# Shaping a nanobody for a cyanobacterial TPR protein

The target is a tetratricopeptide TPR_2 repeat protein from Cyanobacteriota, possibly a single domain of it: MDLNPANVRAWINQGVTFREMGLYDLAVENFDIAGIIGNSLHERIYAERGRAYHLRGDWNCAVADYQNALELLALQPNLINYQQKVQSWLDELLDPSKNFLD

The starting nanobody, numbered sequentially along its chain: QVQLVESGGGLVQAGDSLRLSCAASGRTFSIIALGWFRQAPGKERERVASITTSGGLTDYADSVKGRFTISRDNAKRTLYLQMNTLKPEDTAVYYCAAADRSFKPYWGQGTQVTVSS

This is the structural model for those sequences.
């Protein structure tokens, strides 16, 4: 086992903090580190990085990340609430009537 | 396709320093991170150090913190690993790795580092 899930979670949590601060470049970099240091939590990494791409205006990268996250989440029924959240983010991105004034 | 070629390995004594290089070529624009891994005989490959291509954010395995430094030169498309205060347990084949946005790894051929006591 070459993973340490606590380290992966730490990088994800820091990335989310930067994203909530509007620092999308830093957020993406933290998610990238999380993704390369281990094989765990890739569904969360894709979802959270996709959100950072989405908010930064990188629509193609965001769609790709959300789709990858949802594919992995479909295999984890215990995460249905998170799956629904990620689906709502993708719906927001794909529906022009929901992409208005921020 | 990304191609990675390591160099700089060799036989050194405990306490010595060594600098590994990795030349990257091919479709490198899609790469979001680079790293060094190592594999000793009979052991699993382990991550040593990682660096992001855009902002240079780094992460190190605990076993090498303070002794090893990852860096890169974007103009030369080259990744480096400076290894100081080498120990016999650092003996391994060292691999350069690159990852795209799907975290799919691309690997080099490896370079042997042997540290004698």
């Amino acid at each position: 086992m070459d993973l340490n899930p606590a380290n992966v979670r730490a990088w994800i949590n820091q990335g989310v903090t930067f994203r909530e601060m509007g620092l999308y470049d830093l957020a993406v970099e933290n998610f990238d580190i999380a993704g390369i240091i281990g094989n765990s939590l890739h569904e969360r990494i894709y979802a959270e990085r996709g959100r950072a791409y989405h908010l930064r205006g990188d629509w193609n990268c965001a769609v790709a990340d959300y789709q990858n996250a949802l594919e992995l989440l479909a295999l984890q029924p215990n995460l249905i609430n998170y799956q629904q959240k990620v689906q709502s983010w993708l719906d927001e991105l794909l529906d022009p009537s929901k992409n208005f004034l921020d | 396709q990304v191609q990675l070629v390591e160099s700089g390995g060799g036989l050194v004594q405990a306490g010595d320093s060594l600098r590994l290089s990795c030349a990257a070529s091919g479709r490198t624009f899609s790469i979001i991170a680079l790293g060094w891994f190592r594999q000793a005989p009979g052991k699993e490959r382990e991550r040593v150090a990682s660096i992001t291509t855009s902002g240079g954010l780094t992460d190190y395995a605990d076993s090498v913190k303070g002794r090893f430094t990852i860096s890169r030169d974007n103009a030369k498309r080259t990744l480096y690993l400076q290894m100081n205060t080498l120990k016999p347990e650092d003996t391994a084949v060292y691999y350069c790795a690159a990852a795209d946005r799907s975290f799919k790894p691309y690997w080099g051929q490896g370079t042997q580092v042997t540290v004698s006591s």

Every structure and outcome here comes from a computer prediction, and nothing has been measured in the lab.

1. Is the R101L variant a poorer binder than the starting design? Yes, it is predicted to be far poorer. In the binder's CDR3, R101 lies against the target's R49, hydrogen bonds to it through the backbone, and also bonds to target Y53. With leucine there, no reliable binding pose emerges. Leucine keeps the backbone but is shorter and has no polar tip, which suggests that arginine's reach or bonding ability matters.

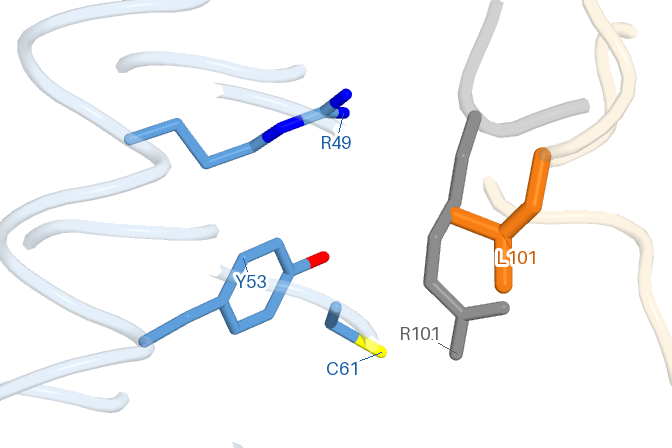
R101L overlaid on the earlier pose near target R49, Y53 and C61, with the old side chain gray, the new one orange and target residues blue. Here and below, any dashes link polar atoms that lie close in one sampled model; a bond that most other predictions lack is treated as absent in the text.

2. Does F103R push affinity up or down? Down, and a long way, in the prediction. The CDR3 residue F103 nestles among the target's D32, G35, I36, H42, I45, Y46 and R49, while the arginine variant cannot be placed with confidence. The swap probably puts a charge into a largely nonpolar pocket, close to the like charge of R49.

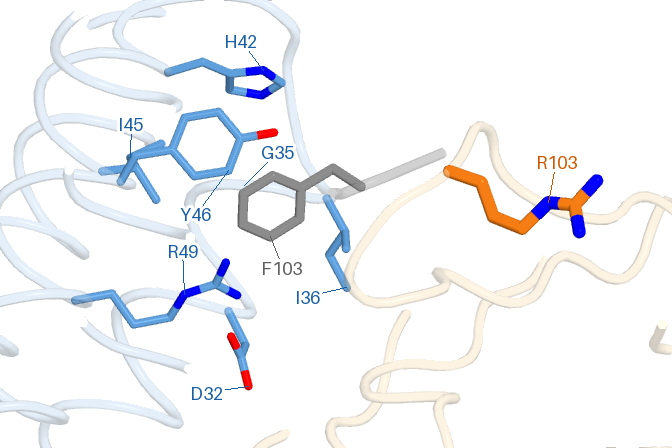
F103R overlaid on the earlier pose, among target D32, G35, I36, H42, I45, Y46 and R49.

3. Stronger or weaker: which word fits the binding of A33E? Weaker, as modelled. The small CDR1 residue A33 rests against the target's I36, and with glutamate the pose becomes uncertain. A larger, charged side chain is likely a poor partner for that greasy surface, especially with the target's acidic D32 nearby.

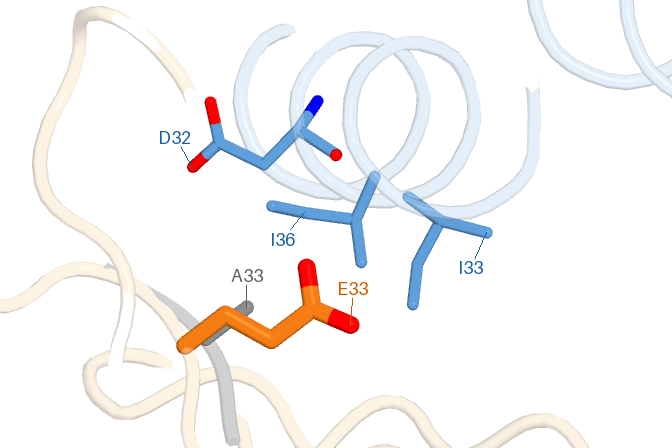
A33E beside target D32, I33 and I36.

4. Does F103K strengthen or weaken the complex? It is predicted to weaken it greatly. The binder's ring no longer sits between target G35, I45, Y46 and their neighbors, and no dependable arrangement takes its place. Lysine, like arginine, is flexible and positively charged, and it seems no substitute for a flat, nonpolar face.

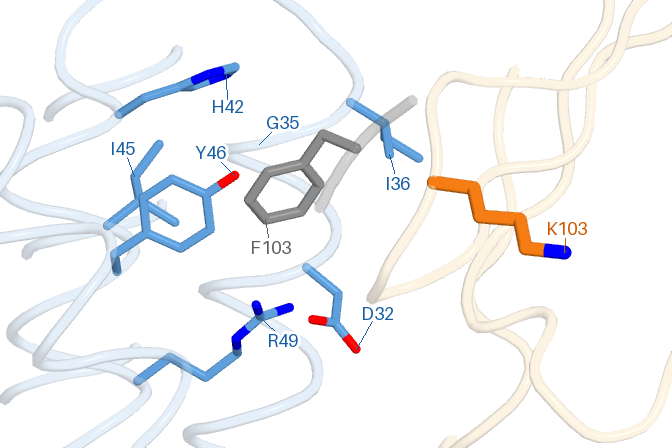
F103K overlaid on the earlier pose, with target G35, I36, I45, Y46 and R49 among the surrounding residues.

5. Does L57Y make a poorer binder? Yes, a much poorer one by computation. In CDR2, L57 fits against the target's W11, E29, N30 and I33. Tyrosine might seem a natural companion for a tryptophan, but the variant finds no convincing pose. Its longer, rigid ring may not fit a space that suits branched leucine.

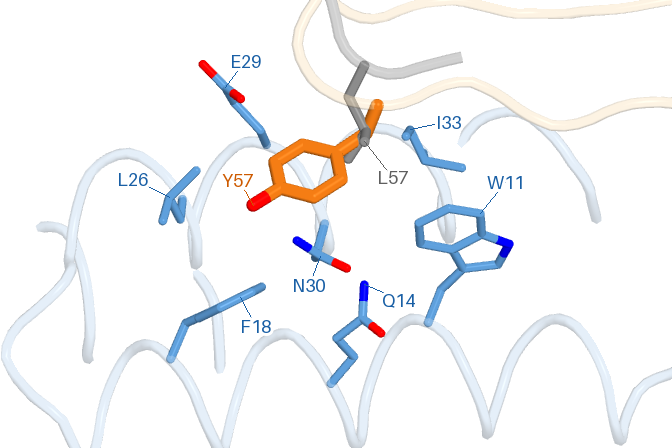
L57Y near target W11, E29, N30 and I33.

6. Would you expect F103L to move affinity up or down? Sharply down, the prediction says. Leucine keeps this CDR3 position hydrophobic, yet the seating against target H42, I45, Y46 and R49 gives way to an unresolved pose. Charge therefore cannot be the whole story at this position. The pocket appears to need the size or flatness of the ring too.

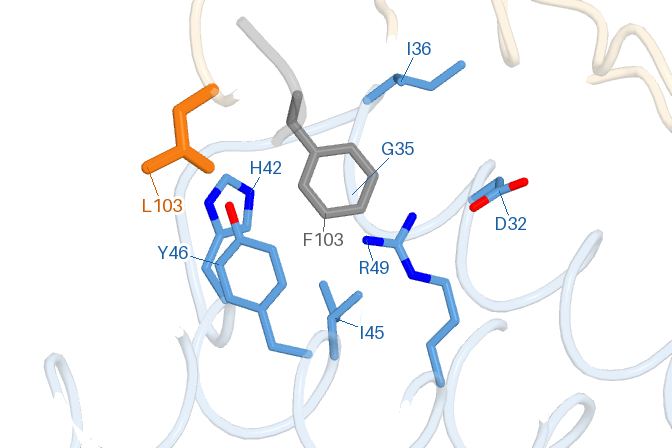
F103L overlaid on the earlier pose, facing target G35, I36, H42, I45, Y46 and R49.

7. Is binding stronger or weaker with T52K? It is predicted to be far weaker. The CDR2 residue T52 hydrogen bonds to the target's E29 and sits against both E29 and I33. Lysine could in principle form a salt bridge with that glutamate, but the modelled complex loses definition. The binder's S54 and G55 also bond to E29, so a long side chain may disrupt a close-fitting network.

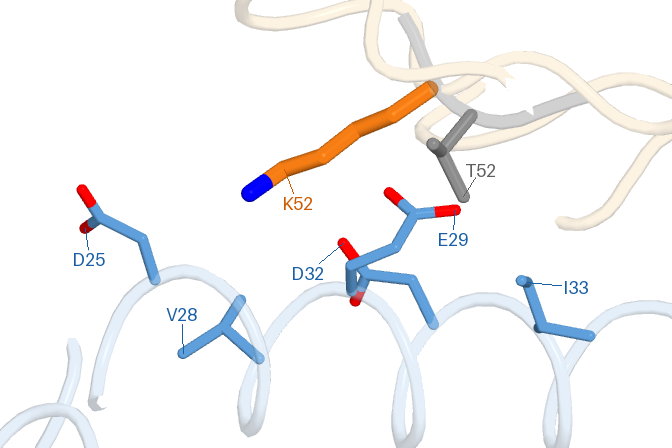
T52K near target D25, E29, D32 and I33.

8. What does I32Y do to the complex, strengthen it or weaken it? It weakens it severely, as computed. The binder's I32, in CDR1, leans on the target's D32. Tyrosine offers a hydroxyl that could bond to an aspartate, but no trustworthy pose appears to show such a bond. The ring may simply be too bulky here.

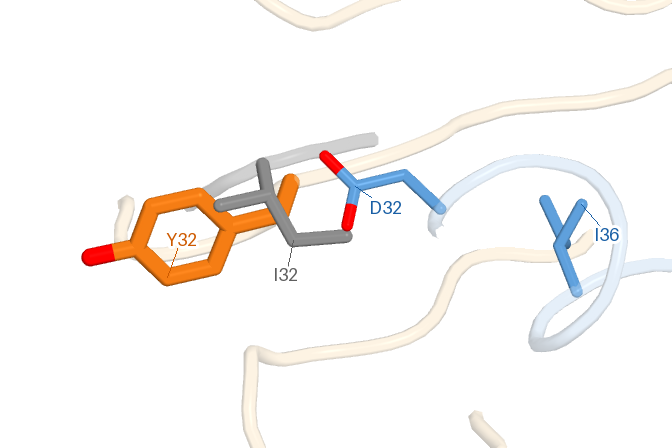
I32Y beside target D32 and I36.

9. Is I32W a poorer binder than the current lead, which is still the starting design? Yes, far poorer in the prediction. Again the CDR1 isoleucine's contact with target D32 is traded for an uncertain pose. Tyrosine and tryptophan both fare badly, which points to limited room for a large aromatic side chain.

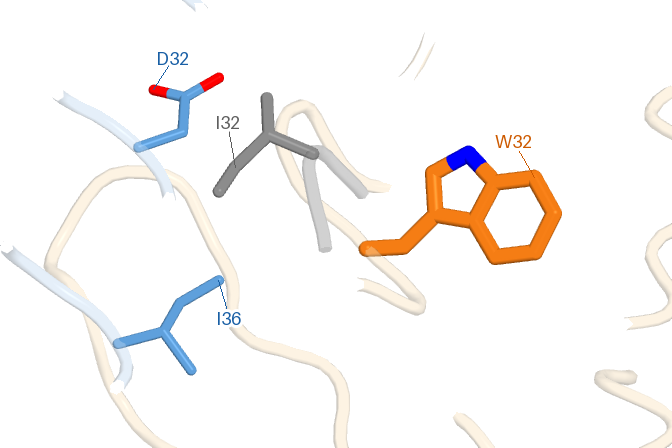
I32W beside target D32 and I36.

10. What is your guess for A99S: affinity up or down? Up, according to the prediction. In CDR3, A99 only grazes the target's I36, whereas serine settles against it. No hydrogen bond from the serine to the target appears, so the benefit may come from a slightly larger side chain closing a small gap. A99S is carried forward in the current lead.

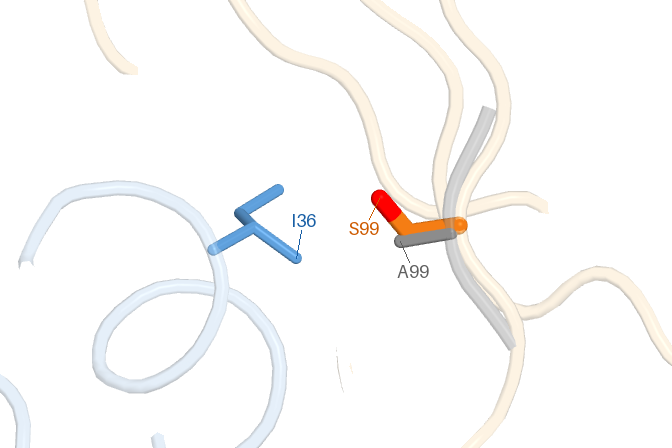
A99S next to target I36.

11. Pick a word for the binding of R101G: stronger or weaker? Weaker, by a wide predicted margin. In the current lead, the binder's R101 lies along target R49, Y53 and C61, with hydrogen bonds to R49 and Y53. Glycine removes the side chain, may loosen CDR3, and leaves no credible pose. Taken with leucine, it suggests that a backbone able to bond to R49 is not enough.

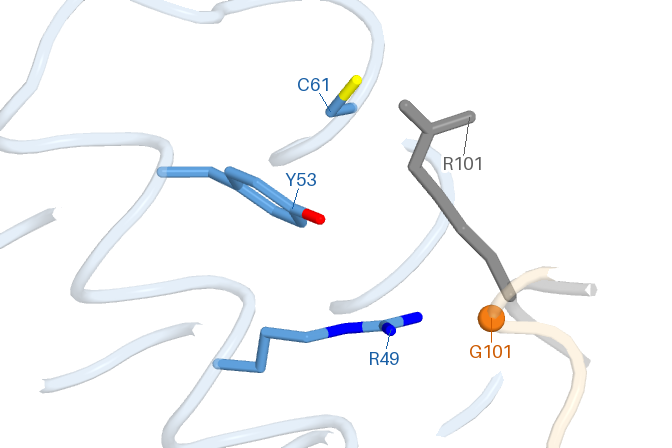
R101G near target R49, Y53 and C61.

12. Is the complex strengthened or weakened by S50G? Weakened, in the model. The CDR2 residue S50 now lightly brushes the target's I33, I36 and I37, and glycine retains only the faint touch on I33. Even these marginal contacts may help fill the space over the isoleucines, though added backbone flexibility could also explain the loss.

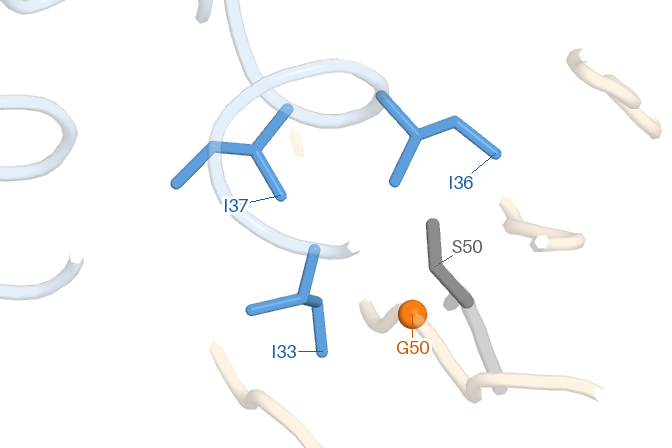
S50G facing target I33, I36 and I37.

13. Is the F103N variant a poorer binder than the current lead? Yes, it is expected to be much poorer. The binder's F103 here presses against target G35, I45, Y46 and R49, and the asparagine variant has no settled placement. A short, polar amide probably underfills the pocket and gives up water without gaining good partners.

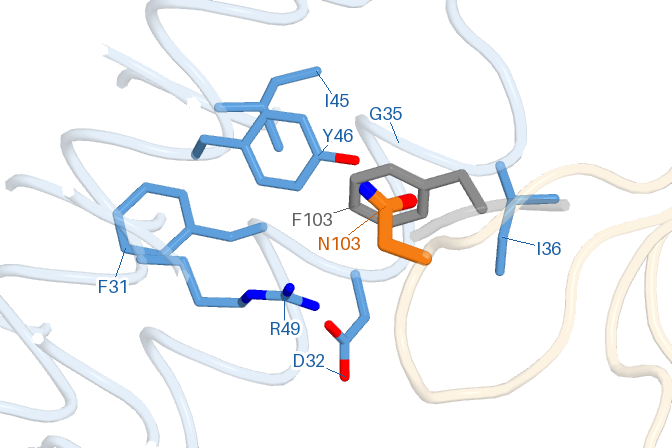
F103N among target F31, G35, I36, I45, Y46 and R49.

14. Which way does P105K send affinity, up or down? Far up, as predicted. The CDR3 residue P105 has no consistent contact with the target. Lysine reaches across, lies against target I36, and hydrogen bonds to N39 and to the backbone of target G35 and G38.

Here a helix gives way to a loop, an arrangement that often leaves backbone carbonyls free. Lysine plausibly suits it twice over, with a hydrocarbon stem for the isoleucine and an amino tip for the carbonyls. P105K joins A99S in the current lead.

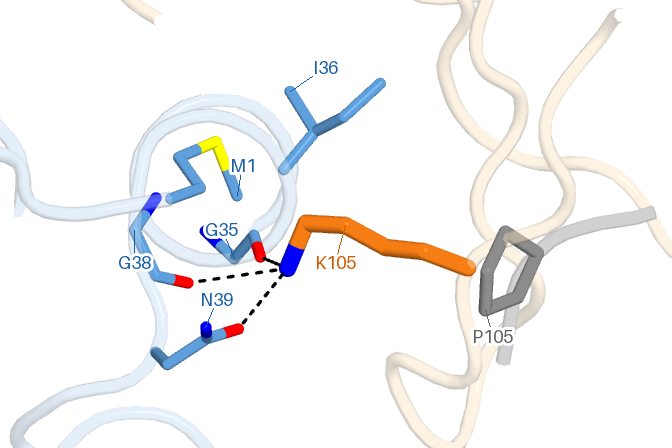
P105K with target M1, G35, I36, G38 and N39.

15. Should we call binding stronger or weaker after G35P in the binder's CDR1? Weaker, the computation says. Glycine only skims the target's I36, and proline makes fuller contact with it, but the pose shifts. The binder's F103 loses its contact with target R49, while K105 loses both its contact with I36 and its bond to the backbone of the target's own G35. The local gain seems to cost more valuable contacts elsewhere.

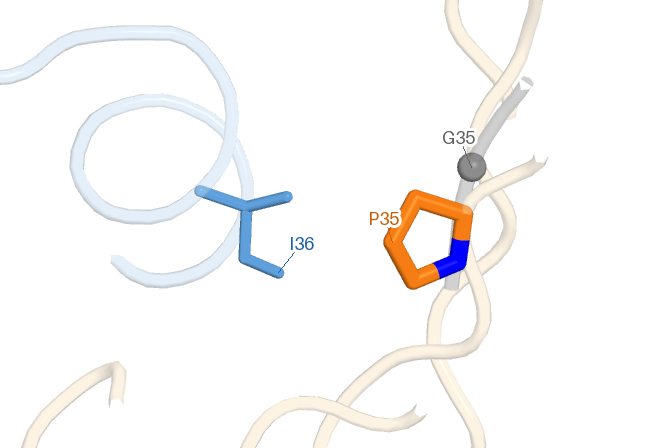
The binder's G35P swap beside target I36.

16. Does L34Q strengthen or weaken the complex? Neither, as the predicted binding is about equal. Leucine and glutamine at this CDR1 position both make only glancing contact with target I36. Elsewhere, the binder's R101 picks up contacts with target Y53 and C61, while its S54 loses the hydrogen bond to target E29. These changes may offset each other, and the current lead keeps L34.

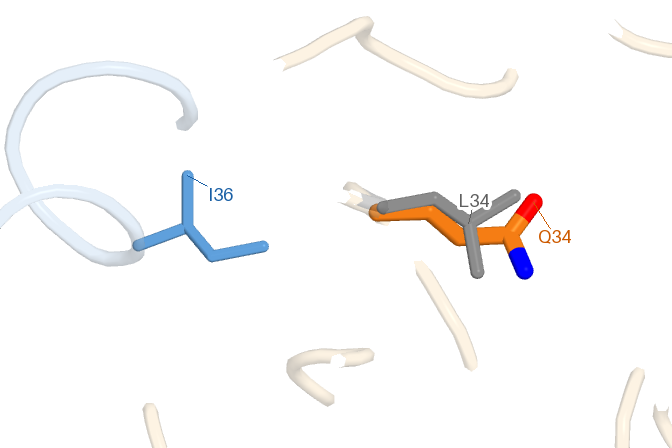
L34Q near target I36.

17. Does S102E give a poorer binder? No, a roughly equivalent one in the prediction. This CDR3 residue hydrogen bonds to target Y46 through its backbone, and glutamate does the same, which probably explains the tolerance. The neighboring R101 stops lying against target R49, with little apparent cost. The swap is not carried forward.

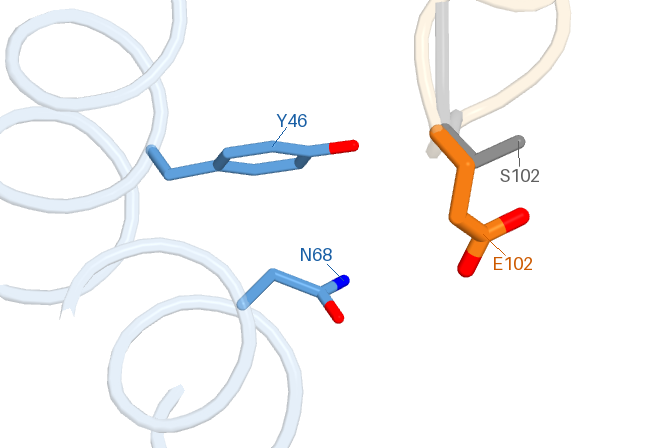
S102E near target Y46 and N68.

18. Up or down: where does F103G take affinity? Steeply down, as modelled. The binder's ring meets target G35, H42, I45, Y46 and R49, and glycine leaves nothing to fill that space. No firm pose is found. Since charged, polar and smaller hydrophobic replacements all fare badly too, the phenylalanine looks like an anchor for the interface.

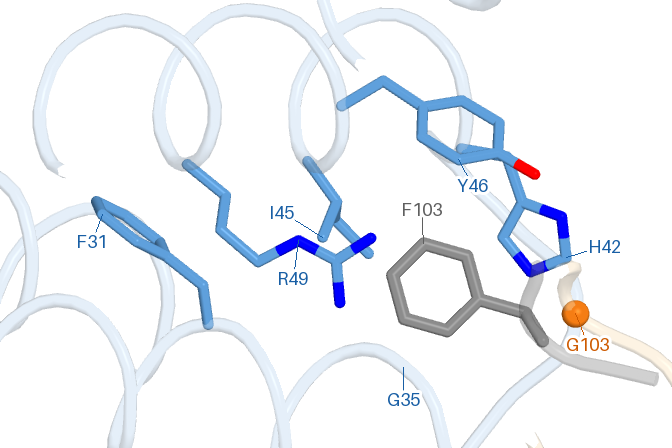
F103G overlaid on the earlier pose, among target F31, G35, H42, I45, Y46 and R49.

The best design overall carries A99S and P105K. It is predicted to bind far better than the starting nanobody, with a confidently modelled interface.

Its sequence is: QVQLVESGGGLVQAGDSLRLSCAASGRTFSIIALGWFRQAPGKERERVASITTSGGLTDYADSVKGRFTISRDNAKRTLYLQMNTLKPEDTAVYYCAASDRSFKKYWGQGTQVTVSS

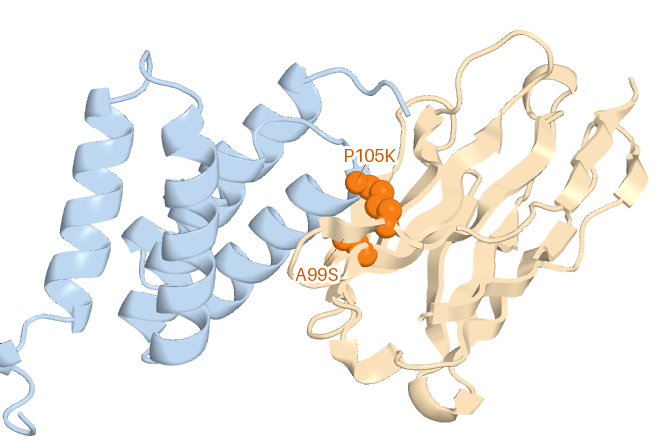
The whole final complex, with the target pale blue, the binder pale orange and the side chains that differ from the start as orange spheres.

So what does this target want? In CDR3, the predictions favor phenylalanine at 103, filling the pocket formed by target G35, H42, I45, Y46 and R49. They favor arginine at 101 over leucine or glycine, even though it sits near the like charge of target R49. Lysine at 105 brings the largest predicted gain, bonding to target N39 and the nearby backbone. Position 102 works through its backbone and accepts serine or glutamate.

Around the target's I33, I36 and I37, the predictions favor small side chains on the binder: alanine at 33, glycine at 35, and serine at 50 and 99. They also favor compact, branched residues at the neighboring contacts, with the binder's I32 against target D32, its T52 bonding to E29, and its L57 against W11 and I33.

The swaps to avoid, on these predictions, are large rings at binder positions 32 and 57, glutamate at 33, lysine at 52, proline at 35, glycine at 50, and any of the tested replacements at 101 or 103. The favored approach is to preserve the existing fit and add contacts from positions that are not yet doing much.